Mutating a nanobody against a UPF0102 protein

The surface this nanobody covers is a helical face, with neighbouring strand and loop segments, on the UPF0102 protein AVO35_11590 from the FCB group. The target sequence may be one domain of that protein.

Target: MSDLSAEAESFVCGWLEERGWSVLCRNFRTRRAEIDLIAAREDITAFVEVKFAGDGSRTIALEKIDSVKQSRIVRGALAYLSANPASGQVRFDVAVVRGSSGDMRMGEYIEDAFRPGID

Starting nanobody: QVQLVETGGGLVQPGGSLRLSCAASGFTSDNVLYGWARQVPGKGLEWVSYIDPEGEADYQDSVKGRFTISRDNAKSTVYLQMNSLKPEDTAVYYCATGWILLNLLQRDGSWGQGTQVTVSS

Here is the predicted structure of the unmutated complex.
Amino acid sequence: MSDLSAEAESFVCGWLEERGWSVLCRNFRTRRAEIDLIAAREDITAFVEVKFAGDGSRTIALEKIDSVKQSRIVRGALAYLSANPASGQVRFDVAVVRGSSGDMRMGEYIEDAFRPGID
Amino acid sequence: QVQLVETGGGLVQPGGSLRLSCAASGFTSDNVLYGWARQVPGKGLEWVSYIDPEGEADYQDSVKGRFTISRDNAKSTVYLQMNSLKPEDTAVYYCATGWILLNLLQRDGSWGQGTQVTVSS
């Protein structure tokens, strides 16, 4: 993981906490999957993909997560929930972080950004 | 739009075998995680097995070593080979994509008809 990626994840953690989320896990890894952030608020558990876009590219914000990546995220979420059961809604979000090292801001936070296997 | 149709259920004796099939249509199946869930009488829905696009599979502990999930992308079909069946495997089996499996506790009713497996003498 690059220093910018780790910084972007830390930024997103703070951003979520300011909005009432509890960050349950960072960099959850299994043999075949990696989840950037796992957060909860009320009865929602969000699996968050963090993208660092800097200030240069609108296309990163518009890029869909491809189906192979989505399947890996689902595998990670299944592994996490097997060990950490949740009774509420599961959601996949995307956080697009802009700016530069030491001066990051949320560009786009996309709730329910994808539903694997449903387009 | 995804359509998933389960077949292959039936009545078998303990120790017997069945092969369930799940035919998928309406999307590219090569890059989708598939899985099986079951509703055991007197219990809620529980996941059974899943297989990712690279062919890696996982299984619930109670079926590990007895069940094998596989996929045939050319036929857009997923299979569950069930060996050494036990009475406690009696359930309606449902095929699902990964998102549906994650939402087993959801009440939205997105599950299909399923296929009945009955293991009895």

Nothing here is measured in a laboratory: structures and outcomes alike are computed. Numbering runs sequentially along each chain, without an antibody scheme. Every mutation is in the nanobody, and each step is made on, and compared with, the reference, meaning the best design so far.

Step 1. Is the E56->Q variant predicted to lose affinity for the target?

Result: Yes, predicted affinity is lost. In CDR2, E56 rests against target R32 and makes a backbone hydrogen bond to target R75. Glutamine gives no reliable pose, perhaps because it removes a negative charge beside these arginines. The starting design remains the reference.

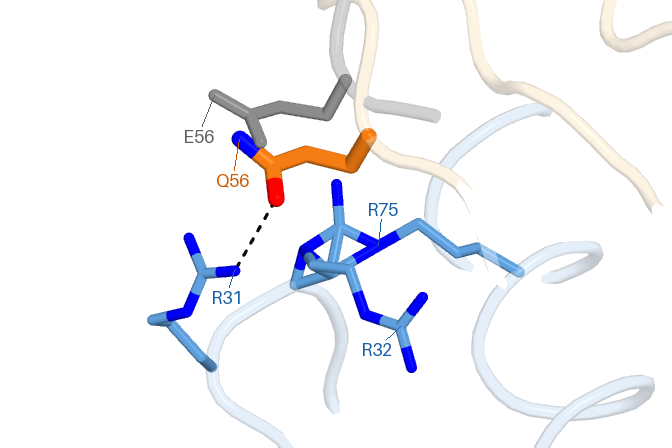
E56->Q near target R31, R32 and R75, with old side chains gray, new ones orange and target residues blue in all close-ups. Here and below, any dashes link polar atoms that lie close in one sampled model; the text follows the consensus of the predictions, so the two can differ.

Step 2. Is D58->E positive, negative or null for predicted affinity?

Result: Positive, most likely. D58 in CDR2 forms a salt bridge with target R75. Glutamate keeps it and also packs against that arginine, probably thanks to its extra methylene. This becomes the reference.

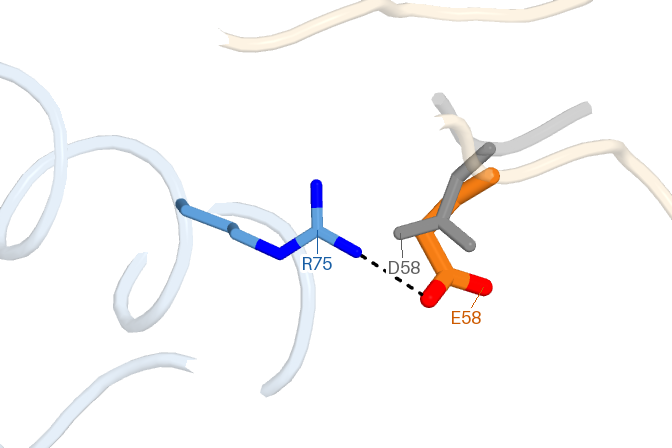
D58->E beside target R75.

Step 3. What is the predicted binding outcome of W99->Y + N103->Q?

Result: An improvement. In CDR3, tyrosine keeps tryptophan's packing on target F92, R115, P116 and I118 and adds a hydrogen bond to R115. N103 only grazes target V90, whereas the longer glutamine packs on it and hydrogen-bonds to its backbone. Nanobody I100 and Q106 also gain contacts, with target I118 and G88 respectively. Either mutation could be responsible, and both are carried forward.

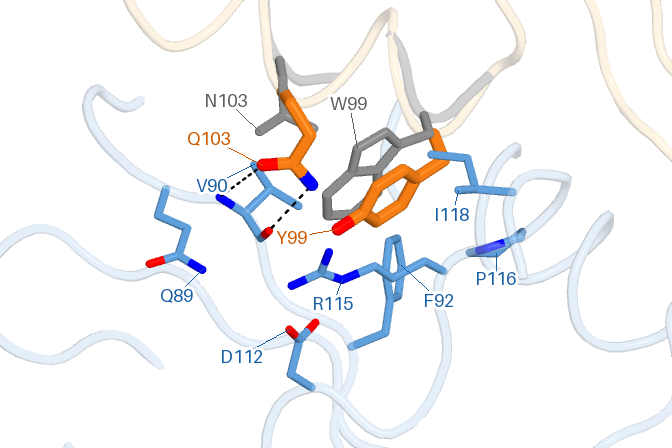
W99->Y + N103->Q among target V90, F92, R115, P116 and I118.

Step 4. Good or bad for modelled binding: L104->R?

Result: Good. Neither side chain at this CDR3 position touches the target steadily. Elsewhere, nanobody Q106 gains a hydrogen bond to the target A86 backbone and nanobody R107 meets target G88, while nanobody D52 loses packing on target R75. The benefit may be indirect, through the loop's shape. R104 joins the reference.

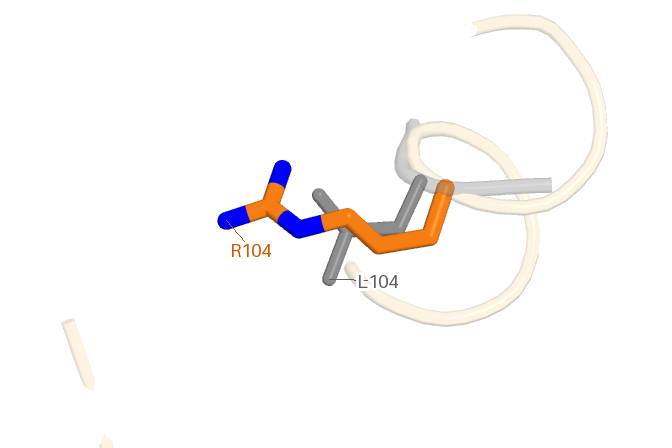
L104->R, with no target residue close enough to draw.

Step 5. Is Q106->I predicted to harm or help the complex?

Result: Harmful, and strongly so. Q106 in CDR3 packs on target L81 and V90 and hydrogen-bonds to the backbone at target A86 and G88. With isoleucine, the placement becomes uncertain. Its branched, nonpolar side chain cannot replace the amide's bond to A86, a plausible cause. Q106 stays.

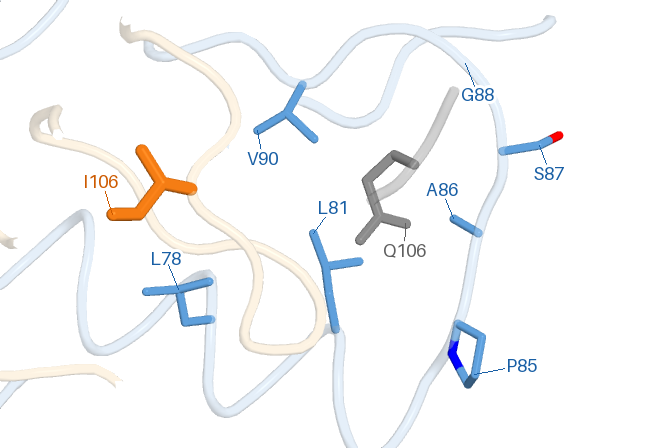
Q106->I laid onto the reference pose, near target L81, A86, G88 and V90.

Step 6. Does P53->R cost predicted affinity?

Result: Yes, a great deal. P53 in CDR2 sits against target S71, and the arginine variant finds no convincing pose. A long, positive side chain may be unwelcome on this arginine-bearing helix. The reference stands.

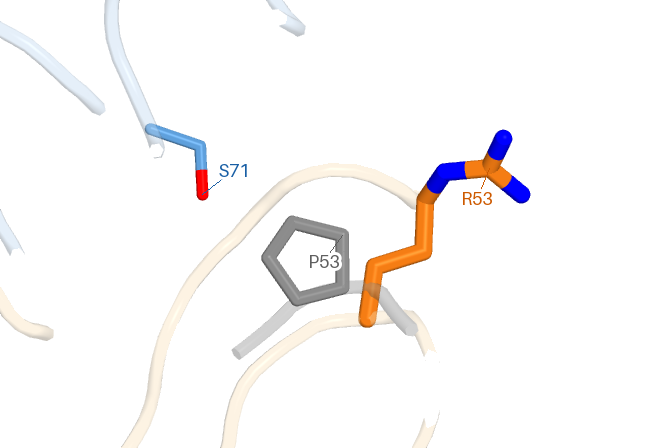
P53->R beside target S71.

Step 7. How does P53->V rate for predicted affinity: positive, negative or null?

Result: Most likely negative, by a wide margin. Valine keeps the contact with target S71 and adds target V68. Nanobody E58 gains packing on target R75, while nanobody R107 leaves target G88. These modest changes do not explain so large a drop. Proline is kept.

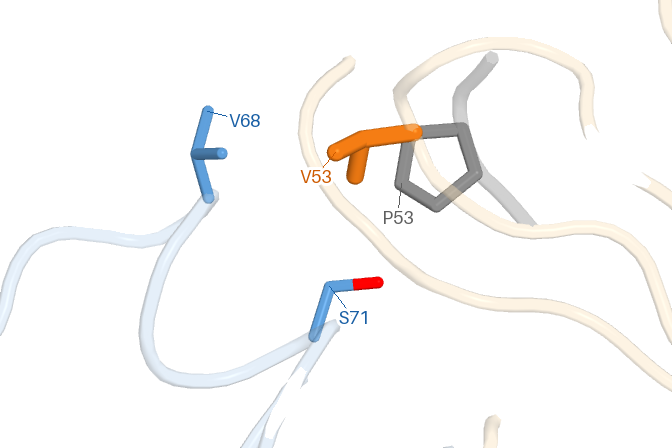
P53->V with target V68 and S71.

Step 8. What happens to modelled binding with G98->F + Q103->M?

Result: A large reduction. In CDR3, G98 just brushes target V74, and Q103 bonds to the target V90 backbone. The variant has no dependable pose. Phenylalanine may crowd the space glycine leaves, and methionine lacks the amide, but the effects cannot be separated. Neither is kept.

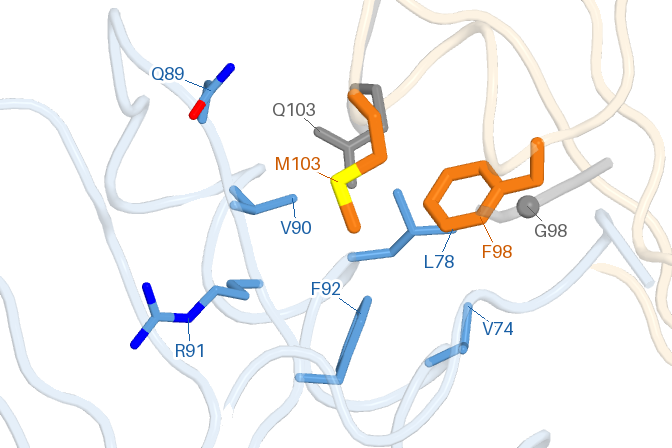
G98->F + Q103->M near target V74, L78, V90 and F92.

Step 9. Is Y50->L + E58->Y expected to be good or bad for binding?

Result: Very bad. Y50 in CDR2 lies against target R75 and L78, and E58 pairs with R75. The variant cannot be placed confidently. Losing the ring at 50, the charge at 58, or both could account for that. The reference is unchanged.

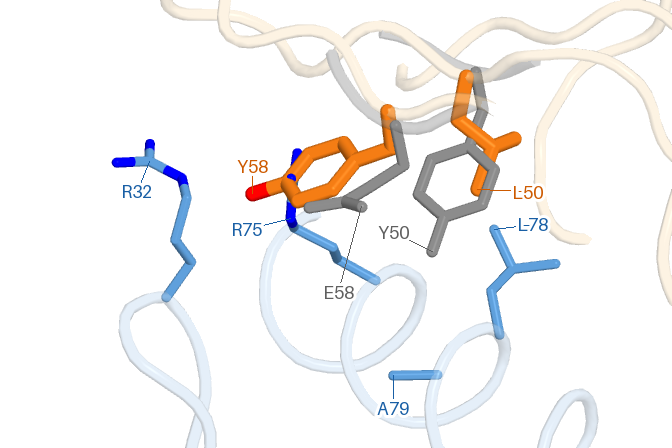
Y50->L + E58->Y laid onto the reference pose, near target R32, R75, L78 and A79.

Step 10. Harmful or helpful to the modelled complex: T28->N + D52->W?

Result: Very harmful, leaving no credible pose. T28 in CDR1 has no lasting target contact, whereas D52 in CDR2 forms salt bridges with target R32 and R75. Trading that small acid for a bulky ring is the likelier cause, though it is not tested alone. Both mutations are discarded.

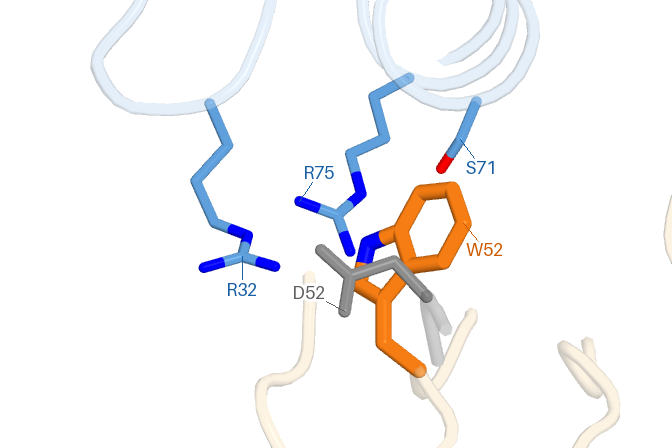
D52->W near target R32, S71 and R75.

Step 11. Is the E56->W variant expected to lose affinity?

Result: Yes, predicted affinity falls. Tryptophan preserves the packing on target R32 and the backbone bond to target R75, and nanobody V32 gains contact with target G117. The contacts do not account for the loss, but together with step 1 it suggests that negative charge matters here. E56 stays.

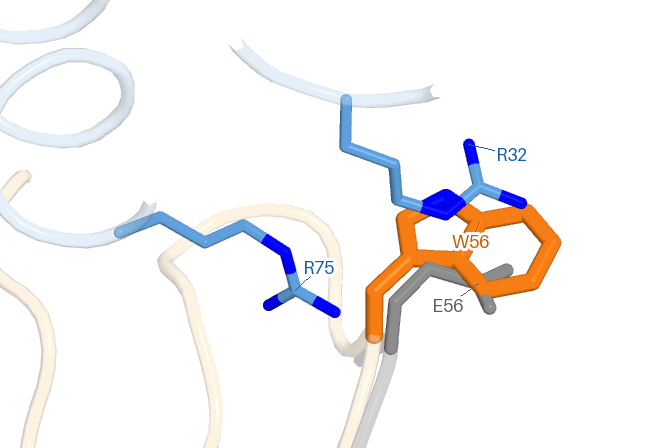
E56->W with target R32 and R75.

Step 12. Positive, negative or null for computed affinity: E54->P?

Result: Null, most likely. E54 in CDR2 forms salt bridges with target R32 and R72, while proline makes no steady contact. Nanobody D52 also loses its bridge to target R32, but nanobody E56 gains one, which may compensate. The reference keeps E54.

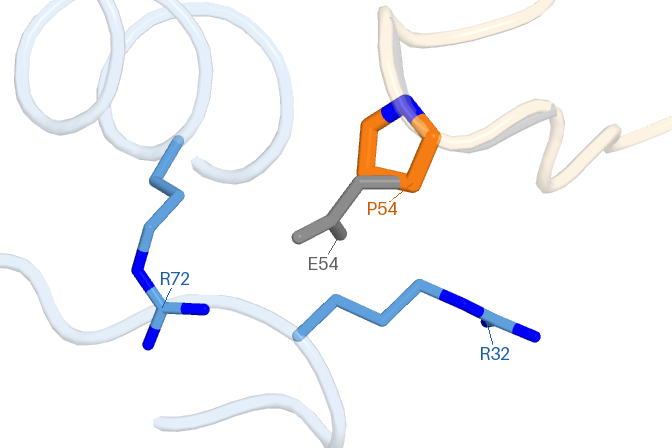
E54->P near target R32 and R72.

Step 13. What binding outcome is predicted for Y50->F + L102->F?

Result: A steep reduction, with no trustworthy pose. Y50, against target R75 and L78, loses only its hydroxyl. L102 in CDR3 nestles among target V74, A77, L78 and F92, where a rigid ring may fit poorly. Either mutation could be at fault, and neither is kept.

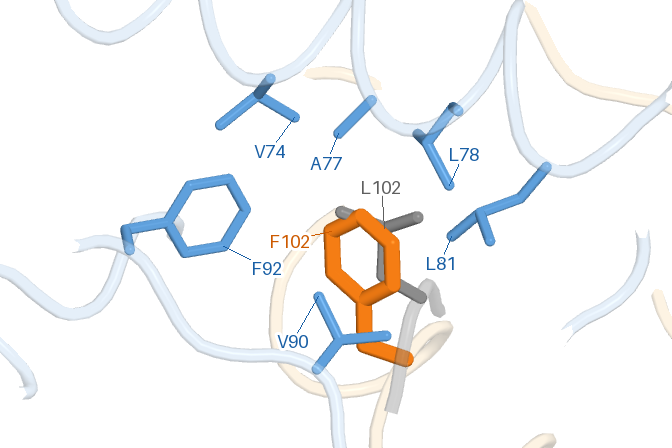
L102->F among target V74, A77, L78, L81, V90 and F92.

Step 14. Good or bad for predicted binding: N31->K + P53->V + A57->T?

Result: Good. In CDR1, lysine keeps asparagine's packing on target S67 without its hydrogen bond. V53 still packs on target S71 and adds a backbone hydrogen bond to it. In CDR2, A57 hardly reaches target R75, whereas T57 makes a backbone hydrogen bond to it. Nanobody L33 and E54 gain packing on target V74 and V68 respectively, and nanobody D52 loses its bridge to target R32. Since P53->V alone fares badly, valine appears to depend on one or both companions. All three enter the reference.

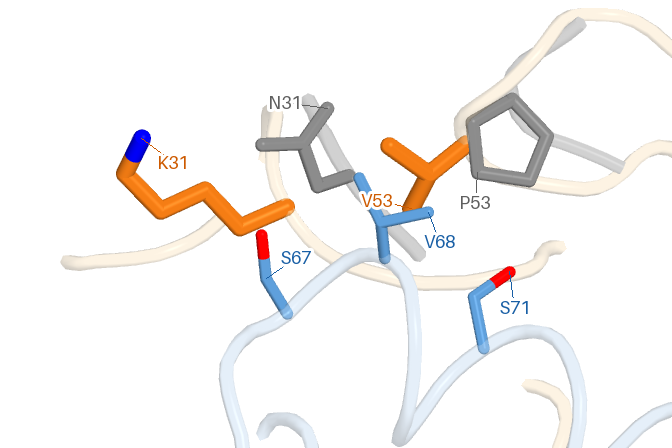
N31->K and P53->V beside target S67, V68 and S71.

Step 15. Is Y99->I + R107->L modelled as harmful or helpful to the complex?

Result: Severely harmful, and the pose becomes uncertain. Y99 spreads over target F92, R115, P116 and I118, while R107 in CDR3 only skims target G88 and Q89. Losing the broad aromatic ring seems the stronger explanation, though R107->L may contribute. The reference holds.

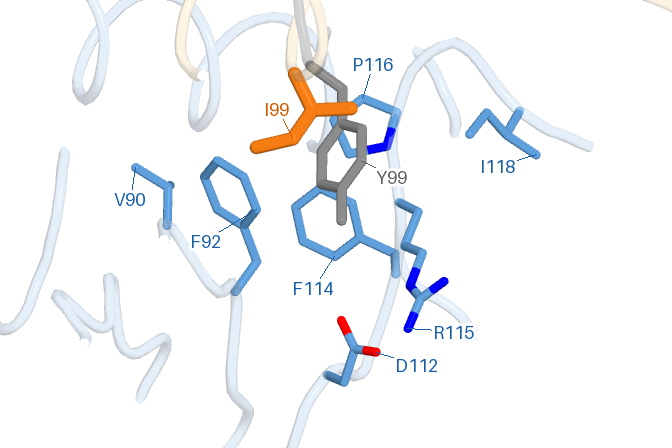
Y99->I near target F92, R115, P116 and I118.

Step 16. Does the D52->Y + V53->Y variant lose predicted affinity?

Result: Yes, heavily. D52 pairs with target R75 and V53 lies on target S71, but the variant yields no reliable pose. Two adjacent rings may crowd the helix, and the acid is gone too. Both mutations are dropped.

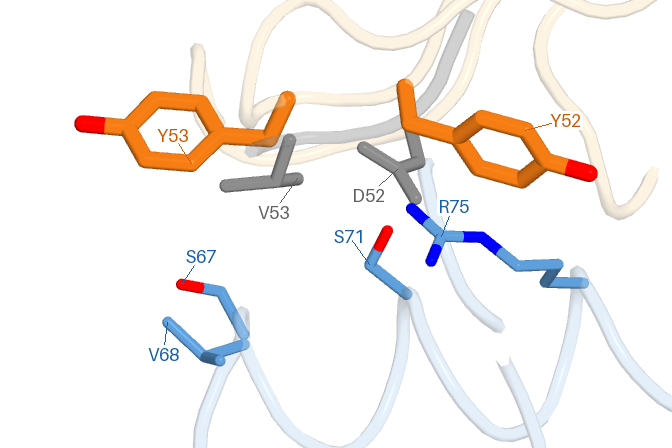
D52->Y + V53->Y near target S67, V68, S71 and R75.

Step 17. Does K31->L rate as positive, negative or null for modelled affinity?

Result: Strongly negative, most likely. K31 packs on target S67, whereas leucine merely brushes target G117. Nanobody V32 now meets target S67 and S71, and nanobody D52 meets S71. Nanobody V53 loses both its contacts with that serine, and nanobody L33 leaves target R75. A nonpolar residue here seems to shift the loops along the helix. K31 stays.

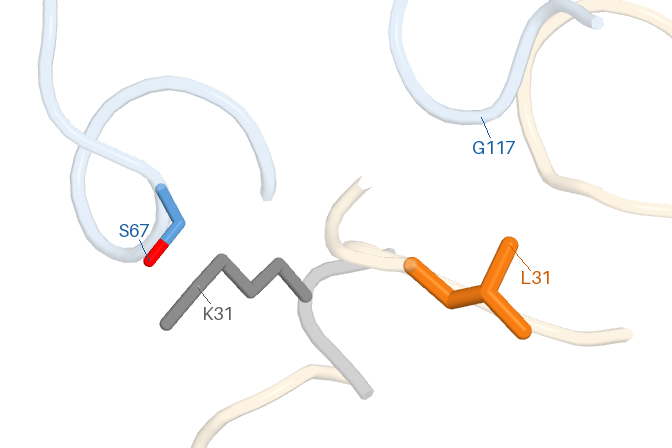
K31->L with target S67 and G117.

Step 18. What is the computed binding outcome of Y50->F + D52->I + Y99->E?

Result: A large reduction, with no convincing pose. Y50 loses its hydroxyl near target R75, D52 loses the charge that pairs with R75, and a charged side chain replaces the ring packed on target F92, R115, P116 and I118. No single mutation can be blamed, and none is kept.

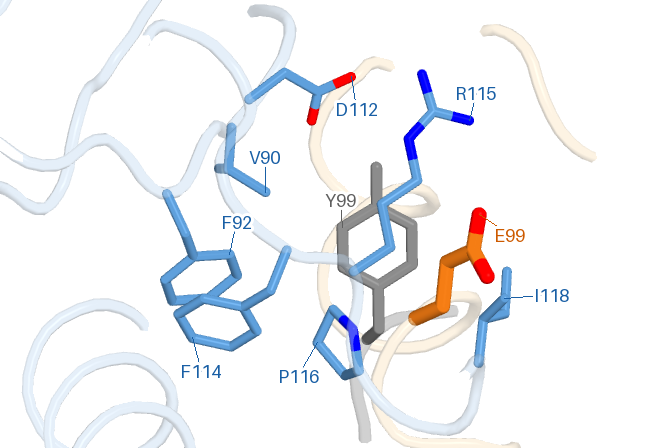
Y99->E near target F92, R115, P116 and I118.

The best design overall is the reference from step 14, carrying N31->K + P53->V + A57->T + D58->E + W99->Y + N103->Q + L104->R. Its predicted binding is far better than the start's, and its interface is modelled with confidence.

Final nanobody: QVQLVETGGGLVQPGGSLRLSCAASGFTSDKVLYGWARQVPGKGLEWVSYIDVEGETEYQDSVKGRFTISRDNAKSTVYLQMNSLKPEDTAVYYCATGYILLQRLQRDGSWGQGTQVTVSS

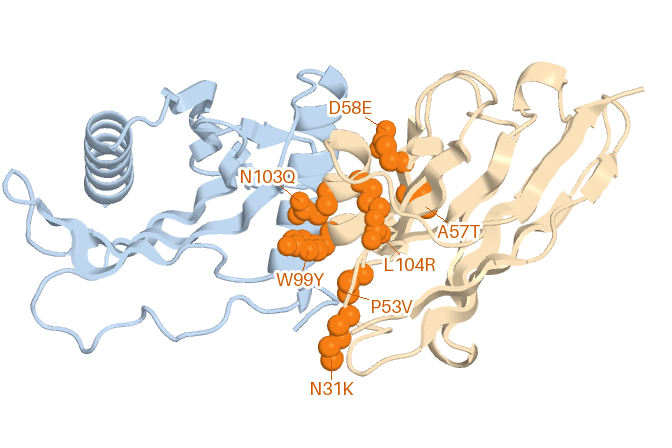
The final complex, with the target pale blue, the nanobody pale orange and side chains that differ from the start as orange spheres.

The predictions favor an acidic CDR2 facing the target's arginines: D52 and E58 pair with target R75, and E56 lies beside target R32. E54 is more dispensable. They also favor hydrophobic cover for target V74, A77 and L78, shared among nanobody L33, Y50, L101 and L102, and an aromatic ring at nanobody 99 against target F92, R115, P116 and I118. Much of the support for positions 50, 52, 99 and 102 comes from combined mutations, so their individual roles are inferred.

Glutamines at nanobody 103 and 106 suit the target backbone at V90 and A86, and arginine is preferred to leucine at 104 despite making no steady contact. Near target S67 and S71, the predictions favor a polar residue at 31 and a compact one at 53, with valine doing well only alongside K31 and T57. They argue against neutralizing 52, 56 or 58, crowding 52, 53, 98 or 102 with bulky side chains, removing the ring at 99, and making 31 or 106 nonpolar.